# Nanobody mutations at a basic, partly hydrophobic site on a Bro-N domain protein

An isoleucine on a helix, surrounded by lysines and arginines, marks the site studied here on a Bro-N domain-containing protein from Pseudomonadota. The binder is a nanobody (VHH), and both chains are numbered sequentially. All structures and changes in binding are computed predictions, not experimental observations.

Target sequence: MATDLIPFSFDSLAVRTFADDAGEPWFCAKDVCDVLGYVNDSDAIKKHCRTKGVAKRDSPTSSGVQALSFINEGNLYRLIIKSRKPEAERFESWVCDESG

Starting nanobody: EVQLVESGGGLVQPGGSLRLSCAASGVTHSNYDVGWFRQAPGKGREFVATHAIAGNGYRTNYADSVKGRFTISRDNAGNSVYLQMNSLRAEDTAVYYCLFIDTLPPPTYDENLYWGQGTQVTVSS

Structure prediction before any mutation:
């Protein structure tokens, strides 16, 4: 359960991710919001995301296992496009599956 | 239904310029956030430029790697989006995709995020 997370990090960015049964990536909403400059991930999700692309998942944190919100790729793009911060330009490789 | 067609890609030498266009059909209003993303061989899709509705106007953002070289714009009707690419480099080689996101309250169906089919840009000497 807590060990299902696939770390996704390029250079200095650390966004917790996992792949669902279809291999599609899901991104920790709090981590995405921290990078993109959204103060509150719950508010950002409510304002910009589609419910279909939001999931709760028990995840390890420094405070123990907690239910965190994860967003699918579509919702990631919805947050990127609305970001007010220049840090949005640092989302070059957030997809966990890089072909190569 | 909204459909997007990109054009303007091609082969260009380093230092050259290209202008990408994204023509939208099936649009019934102009309240879309728009942007350009790209996918290089062996990499994930990354943001390039965004032009989002913000209050009484628009907010633009650019990836660090393209800032000062690329310019996003949209026409007065909001049905077309452009990416002017100057001083092109080998690392700009990618398939470029335009993105439209409907900003009006969600409809009863799930889809409000639309991608084009992509246009290839190749920068090679």
């Amino acid at each position: 359960m807590a060990t299902d997370l696939i770390p996704f990090s390029f250079d200095s960015l650390a966004v917790r991710t996992f792949a669902d049964d279809a291999g599609e990536p899901w991104f920790c909403a709090k981590d995405v919001c921290d990078v993109l400059g959204y103060v509150n991930d719950s508010d950002a999700i409510k304002k910009h995301c589609r419910t279909k692309g939001v999931a709760k998942r028990d995840s390890p944190t420094s405070s123990g296992v907690q239910a965190l919100s994860f967003i699918n790729e579509g919702n990631l793009y919805r947050l990127i496009i609305k970001s007010r911060k220049p840090e949005a330009e640092r989302f070059e490789s957030w997809v966990c599956d890089e072909s190569g | 239904e909204v459909q997007l067609v990109e054009s303007g890609g091609g082969l260009v030498q380093p230092g050259g310029s290209l202008r990408l266009s994204c023509a939208a059909s099936g649009v019934t209003h102009s309240n879309y956030d728009v942007g350009w993303f790209r996918q290089a061989p062996g990499k994930g899709r990354e943001f390039v430029a965004t032009h989002a509705i913000a209050g009484n106007g628009y907010r633009t953002n650019y990836a660090d790697s393209v800032k000062g070289r690329f310019t996003i714009s949209r026409d007065n009707a909001g049905n077309s989006v452009y990416l002017q690419m100057n001083s092109l480099r080998a690392e700009d080689t990618a398939v470029y995709y335009c993105l439209f996101i409907d900003t009006l309250p969600p409809p009863t169906y799930d889809e409000n995020l639309y991608w084009g089919q992509g246009t290839q840009v190749t920068v090679s000497s």

Each trial mutates the nanobody and is compared with the baseline, the best design up to that point.

## Trial 1: Ala52Pro/Pro107Ile/Glu111Arg/Asn112Tyr

In CDR3, Asn112 lies against target Arg50 and hydrogen-bonds to Arg78, while Pro107 and Glu111 make no lasting contact. Ala52 in CDR2 grazes target Ile81 and Lys82. Predicted binding is much weaker, and no reliable pose emerges. Turning an acid into a base beside a basic site may contribute.

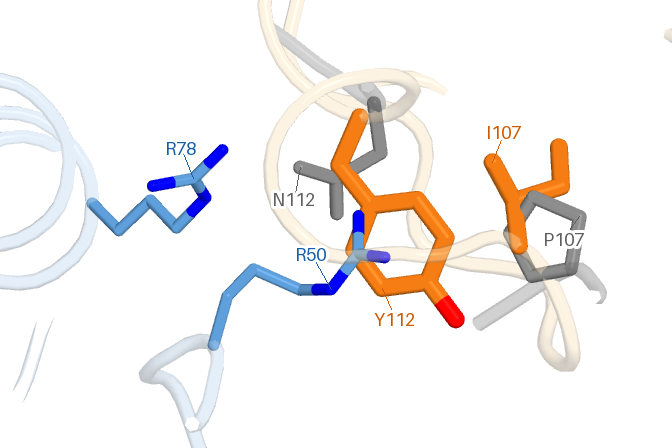
Asn112Tyr and Pro107Ile with target Arg50 and Arg78, showing old side chains in gray, new ones in orange and target residues in blue. Throughout, dashed lines are the polar contacts of just the one model drawn; the text follows the consensus of the predictions, so the two can differ.

## Trial 2: Asp33Gly/Arg59Lys/Ile101Val/Leu113Asp

Asp33 in CDR1 forms a salt bridge with target Lys82, and Arg59 in CDR2 sits against the like-charged Arg84. In CDR3, Ile101 contacts target Arg78 and Ile81, and Leu113 covers Gly74. The set is strongly disfavored by the calculation. Its placement is uncertain, but it plausibly sacrifices both the salt bridge and hydrophobic packing.

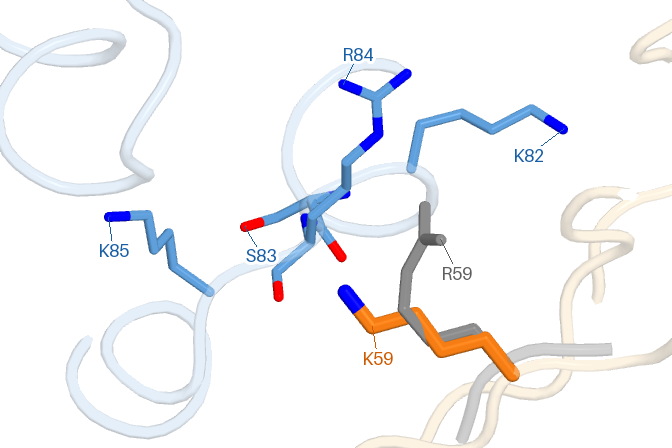
Arg59Lys with target Lys82, Ser83, Arg84 and Lys85.

## Trial 3: Asp33Glu/Thr50Tyr/Arg59Ala/Pro106Asp

Asp33 and Arg59 contact target Lys82 and Arg84, respectively. Binder Thr50 (CDR2) rests on target Ile81, and Pro106 (CDR3) on target Arg50. The predicted effect is negative. No dependable pose results, though the larger glutamate and tyrosine might crowd the target helix.

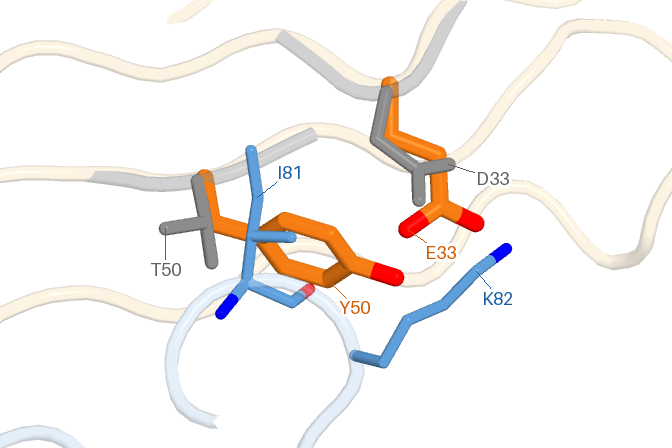
Asp33Glu and Thr50Tyr with target Ile81 and Lys82.

## Trial 4: Leu99Ala

Leu99 in CDR3 only brushes target Tyr77 and Ile81. Predicted binding is essentially unchanged, and Leu99 stays. Alanine still grazes Ile81. As the pose shifts, binder Phe37 gains contact with Ile81 and Pro106 leaves target Arg50, changes that may offset each other.

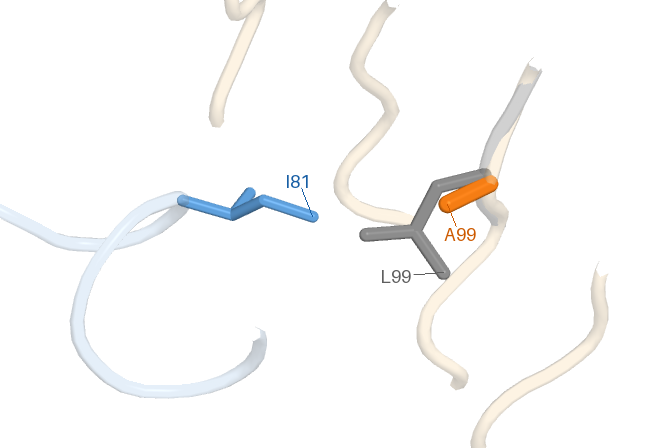
Leu99Ala with target Ile81.

## Trial 5: Val34Met/Ile53Phe

Val34 in CDR1 is at the fringe of target Ile81, and Ile53 in CDR2 hydrogen-bonds to Lys82 through its backbone. The pair is predicted to be harmless but offers no gain, so it is dropped. Both contacts survive a shift in pose, probably because neither depends much on the side chain.

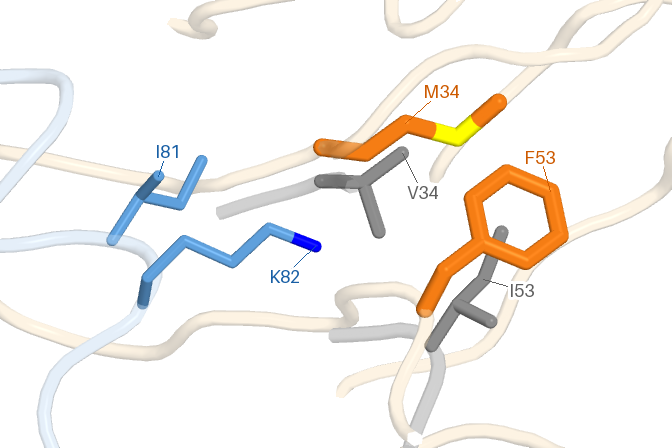
Ile53Phe and Val34Met with target Ile81 and Lys82.

## Trial 6: Asp110Asn

Asp110 in CDR3 forms a salt bridge with target Lys52. The modelled interaction stays about the same, as does the baseline. Asparagine makes no persistent contact in the shifted pose, suggesting that this bridge adds little.

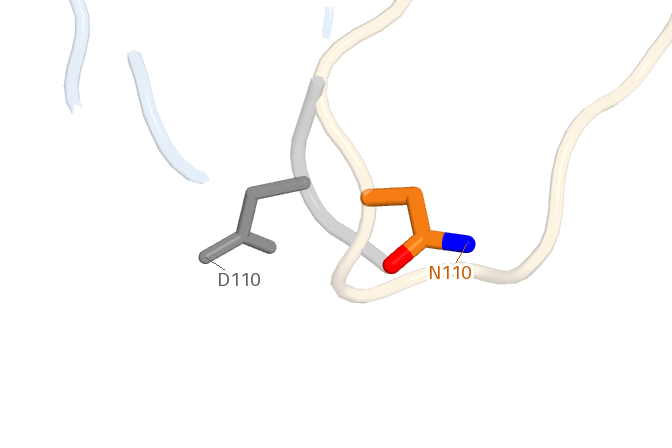
Asp110Asn, with no target residue close enough to be drawn.

## Trial 7: Arg59Asn

Arg59 presses its positive side chain against target Arg84. The predicted effect is neutral, and arginine is retained. Asparagine hardly reaches Arg84, so lost packing may cancel the relief from repulsion.

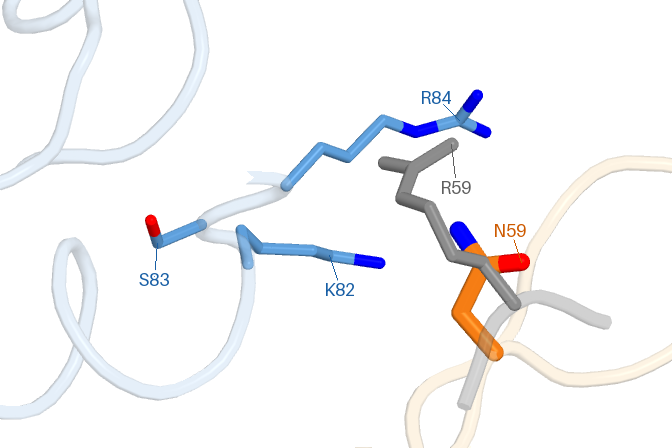
Arg59Asn with target Lys82, Ser83 and Arg84.

## Trial 8: Leu99Val/Pro105Gln

Leu99 skims target Tyr77 and Ile81, while Pro105 in CDR3 has no stable partner. Predicted binding is stronger, and this variant becomes the baseline.

Val99 only grazes Ile81, but the pose shifts. The backbones of binder Gln105 and Pro106 now hydrogen-bond to target Arg50, Pro107 to the backbone of target Thr51, and binder Thr50 to that of Ile81. These bonds probably outweigh some packing lost by Pro106 and Asp110.

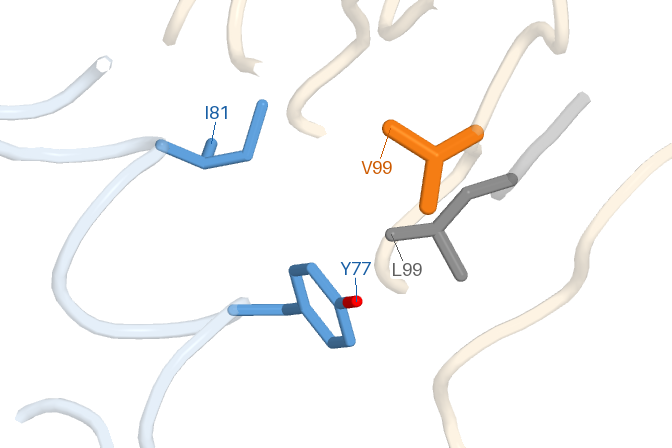
Leu99Val with target Tyr77 and Ile81.

## Trial 9: Asp33Gln/Ile101Thr/Asp110Val/Asn112Asp

Asp33 and Asp110 pair with target Lys82 and Lys52, Ile101 contacts Arg78 and Ile81, and Asn112 meets Arg50 and Arg78. The combination is predicted to be very harmful and yields no trustworthy pose. Neutralizing Asp33 and making position 101 polar are plausible causes, but neither is isolated.

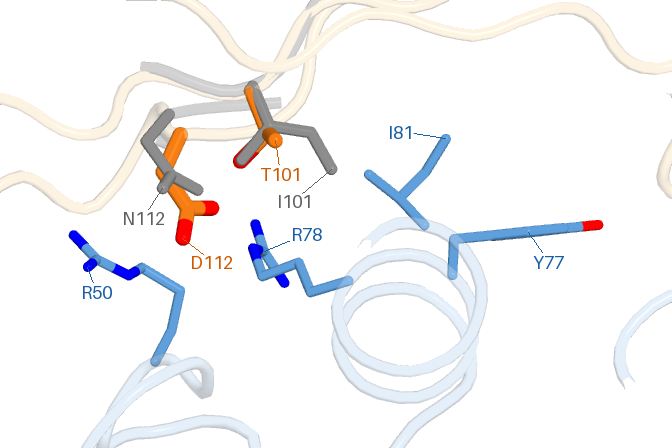
Asn112Asp and Ile101Thr with target Arg50, Tyr77, Arg78 and Ile81.

## Trial 10: Val99Pro/Asn112Tyr

Val99 lies at the edge of target Ile81, and Asn112 hydrogen-bonds to Arg78. The modelled interaction gets much weaker, with no well-defined placement. Proline may distort the base of CDR3, and tyrosine may fit poorly beside the target arginines.

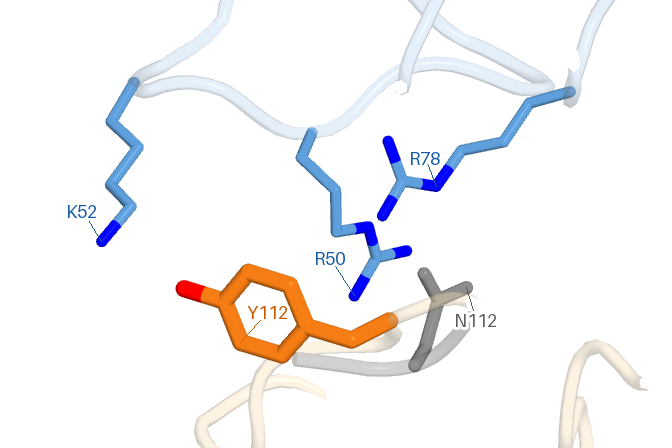
Asn112Tyr with target Arg50, Lys52 and Arg78.

## Trial 11: Val99Leu

This reverts Val99, which lightly touches target Ile81, while keeping Gln105. The calculation disfavors it. Leucine packs against Ile81, but the pose moves, and binder Thr50 and Pro107 lose their hydrogen bonds to target Ile81 and Thr51. Valine therefore helps in this background, perhaps by allowing those bonds.

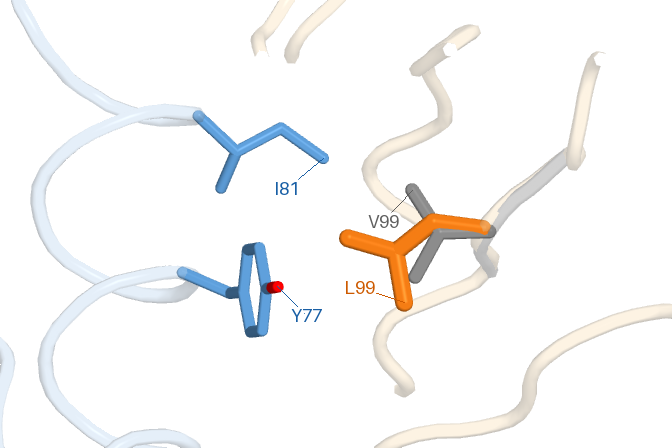
Val99Leu with target Tyr77 and Ile81.

## Trial 12: Asp33Ser/Pro106Glu

Asp33 contacts target Ile81 and pairs with Lys82, while the Pro106 backbone bonds to target Arg50. The predicted effect is strongly negative, and the pose is unresolved. Losing the Lys82 bridge is a likely factor, although replacing proline could also loosen CDR3.

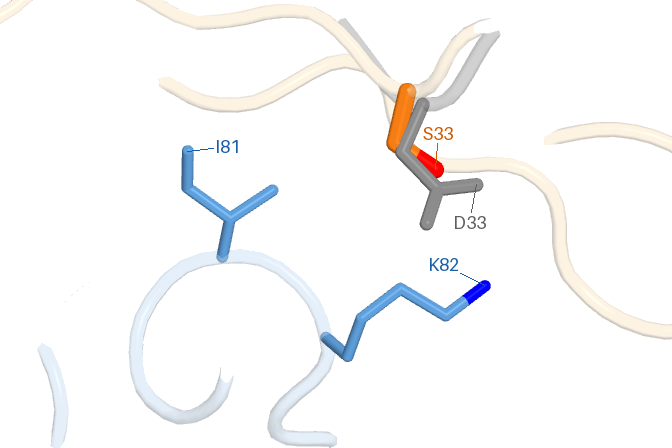
Asp33Ser with target Ile81 and Lys82.

## Trial 13: Thr50Asn/Arg59Tyr/Val99Leu/Asn112Asp

Binder Thr50 and Arg59 hydrogen-bond to the backbones of target Ile81 and Lys82, with Arg59 still beside Arg84. Val99 grazes Ile81, and Asn112 meets target Arg50 and Arg78. The modelled interaction gets stronger, and all four mutations enter the baseline.

Asp112 forms salt bridges with both arginines. Binder Asn50 and Tyr59 preserve the bonds to the target backbone, and the tyrosine lies against Lys82 and Arg84 without repulsion. Binder Asp102 gains a backbone bond to target Arg50, while Pro107 loses its bond to Thr51. Better charge matching probably explains the gain, though no mutation can be credited alone. Leu99 again makes only light contact.

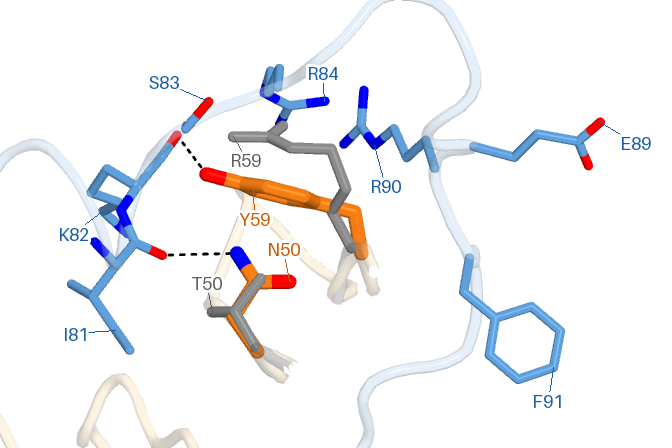
Arg59Tyr and Thr50Asn with target Ile81, Lys82, Ser83 and Arg84.

## Trial 14: Leu113Pro

Leu113 rests on target Gly74 and Arg78. The mutation is predicted to be helpful and is carried forward. Proline keeps the Gly74 contact, and the shifted pose brings binder Phe47 against target Glu89, Leu99 against Ile81 and Tyr109 against Arg50. The compact, rigid ring may let CDR3 seat more closely.

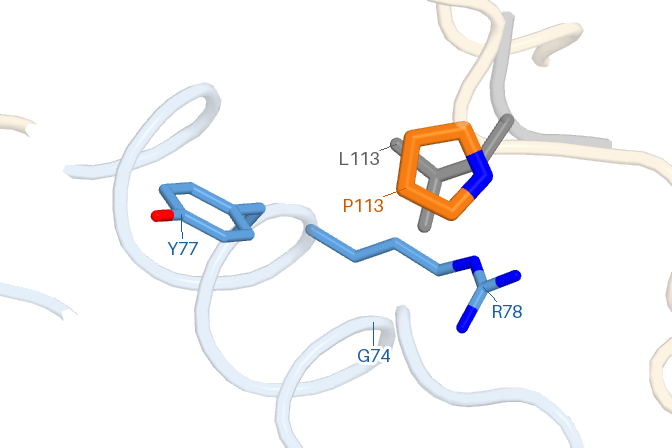
Leu113Pro with target Gly74, Tyr77 and Arg78.

## Trial 15: Ile53Val/Asp112Asn

Ile53 bonds to target Lys82 through its backbone, and Asp112 bridges target Arg50 and Arg78. Predicted binding is weaker. Val53 keeps its bond, whereas Asn112 scarcely reaches Arg78, making the lost charge the likelier cause.

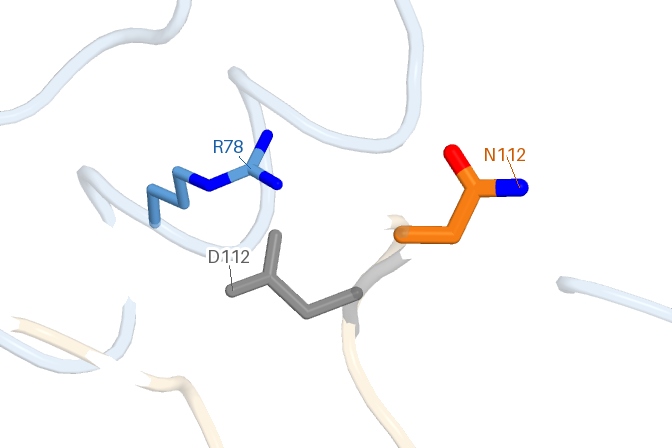
Asp112Asn with target Arg78.

## Trial 16: Leu99Trp/Asp112Leu

Leu99 now packs against target Tyr77 and Ile81, and Asp112 pairs with the two arginines. The calculation strongly disfavors this variant and cannot place it reliably. Leucine cannot form salt bridges, and tryptophan may be too bulky at position 99.

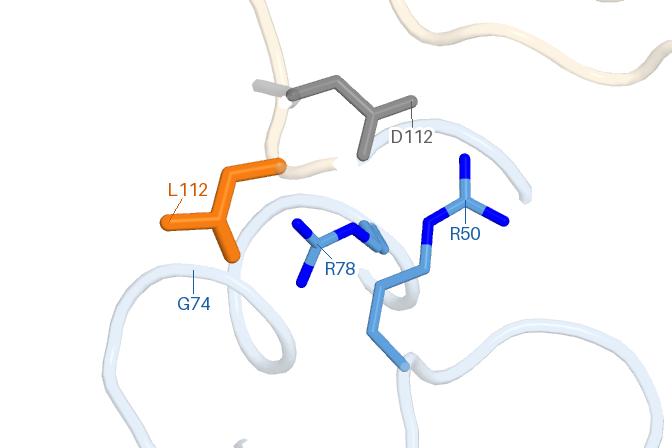
Asp112Leu with target Arg50, Gly74 and Arg78.

## Trial 17: Asp112Tyr

Here Asp112, the partner of target Arg50 and Arg78, is replaced on its own. Predicted binding is far weaker. Tyrosine merely skims target Glu73, Gly74 and Arg78, and the pose shifts, costing the packing of binder Leu99 on Tyr77 and Tyr109 on Arg50. The position appears to suit a small acid much better than an aromatic ring.

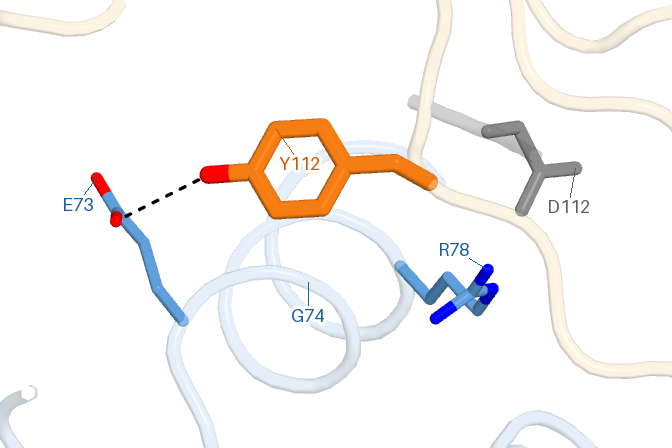
Asp112Tyr with target Glu73, Gly74 and Arg78.

## Trial 18: Asn50Ser/Pro107His/Tyr109Phe/Pro113Asp

Binder Asn50 and Pro107 hydrogen-bond to the backbones of target Ile81 and Thr51. Tyr109 packs against and bonds to target Arg50, and Pro113 covers Gly74. The set is predicted to be very harmful.

His107 bonds to the backbone of target Lys46 and Cys49, and Asp113 pairs with Arg78. However, Ser50 loses the bond to Ile81, and Phe109 and Asp102 lose theirs to target Arg50. The new contacts apparently cannot compensate.

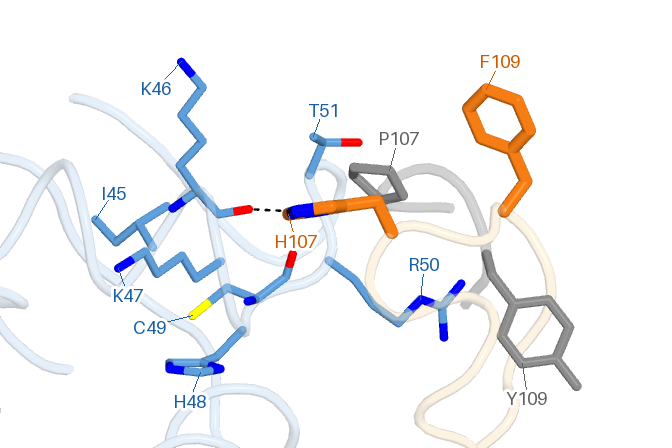
Pro107His and Tyr109Phe with target Lys46, Cys49, Arg50 and Thr51.

## Resulting design

The best design comes from trial 14 and carries Thr50Asn/Arg59Tyr/Pro105Gln/Asn112Asp/Leu113Pro. Its predicted binding is much stronger than at the start, and its interface is modelled with moderate confidence.

Final nanobody: EVQLVESGGGLVQPGGSLRLSCAASGVTHSNYDVGWFRQAPGKGREFVANHAIAGNGYYTNYADSVKGRFTISRDNAGNSVYLQMNSLRAEDTAVYYCLFIDTLQPPTYDEDPYWGQGTQVTVSS

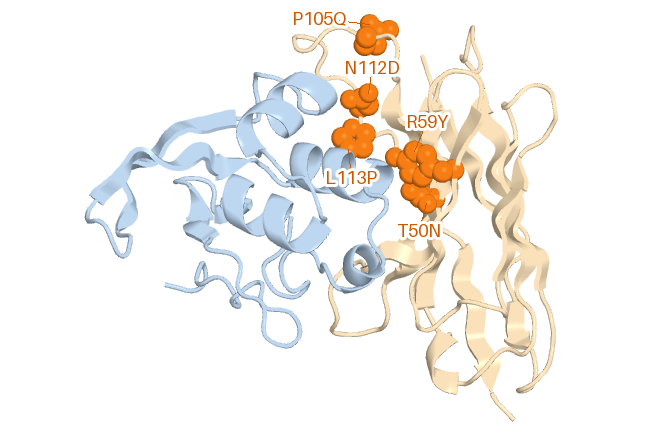
The final complex, with the target in pale blue, the binder in pale orange and side chains that differ from the start as orange spheres.

## What the predictions favor at this site

The predictions favor short acids facing the target's basic center. Binder Asp112, between target Arg50 and Arg78, has the clearest support. Asp33 opposite target Lys82 also seems worth keeping, since every variant replacing it fares worse, although it is never mutated alone. The bridge from Asp110 to target Lys52 appears dispensable.

Target Tyr77, Ile80 and Ile81 form a hydrophobic patch covered by binder Phe37, Phe47, Leu99, Ile101 and Trp115. Position 99 accepts small or medium aliphatic residues, with the preference depending on the other mutations. Proline is favored over leucine at 113, above target Gly74.

Hydrogen bonds complete the modelled interface. Binder Asn50, Tyr59 and Asn61 engage the target backbone from Ile81 to Arg84, while the CDR3 backbone holds target Arg50 and Thr51. The calculations argue against uncharged or bulky residues at 112, and against gaining new contacts at the expense of these hydrogen bonds.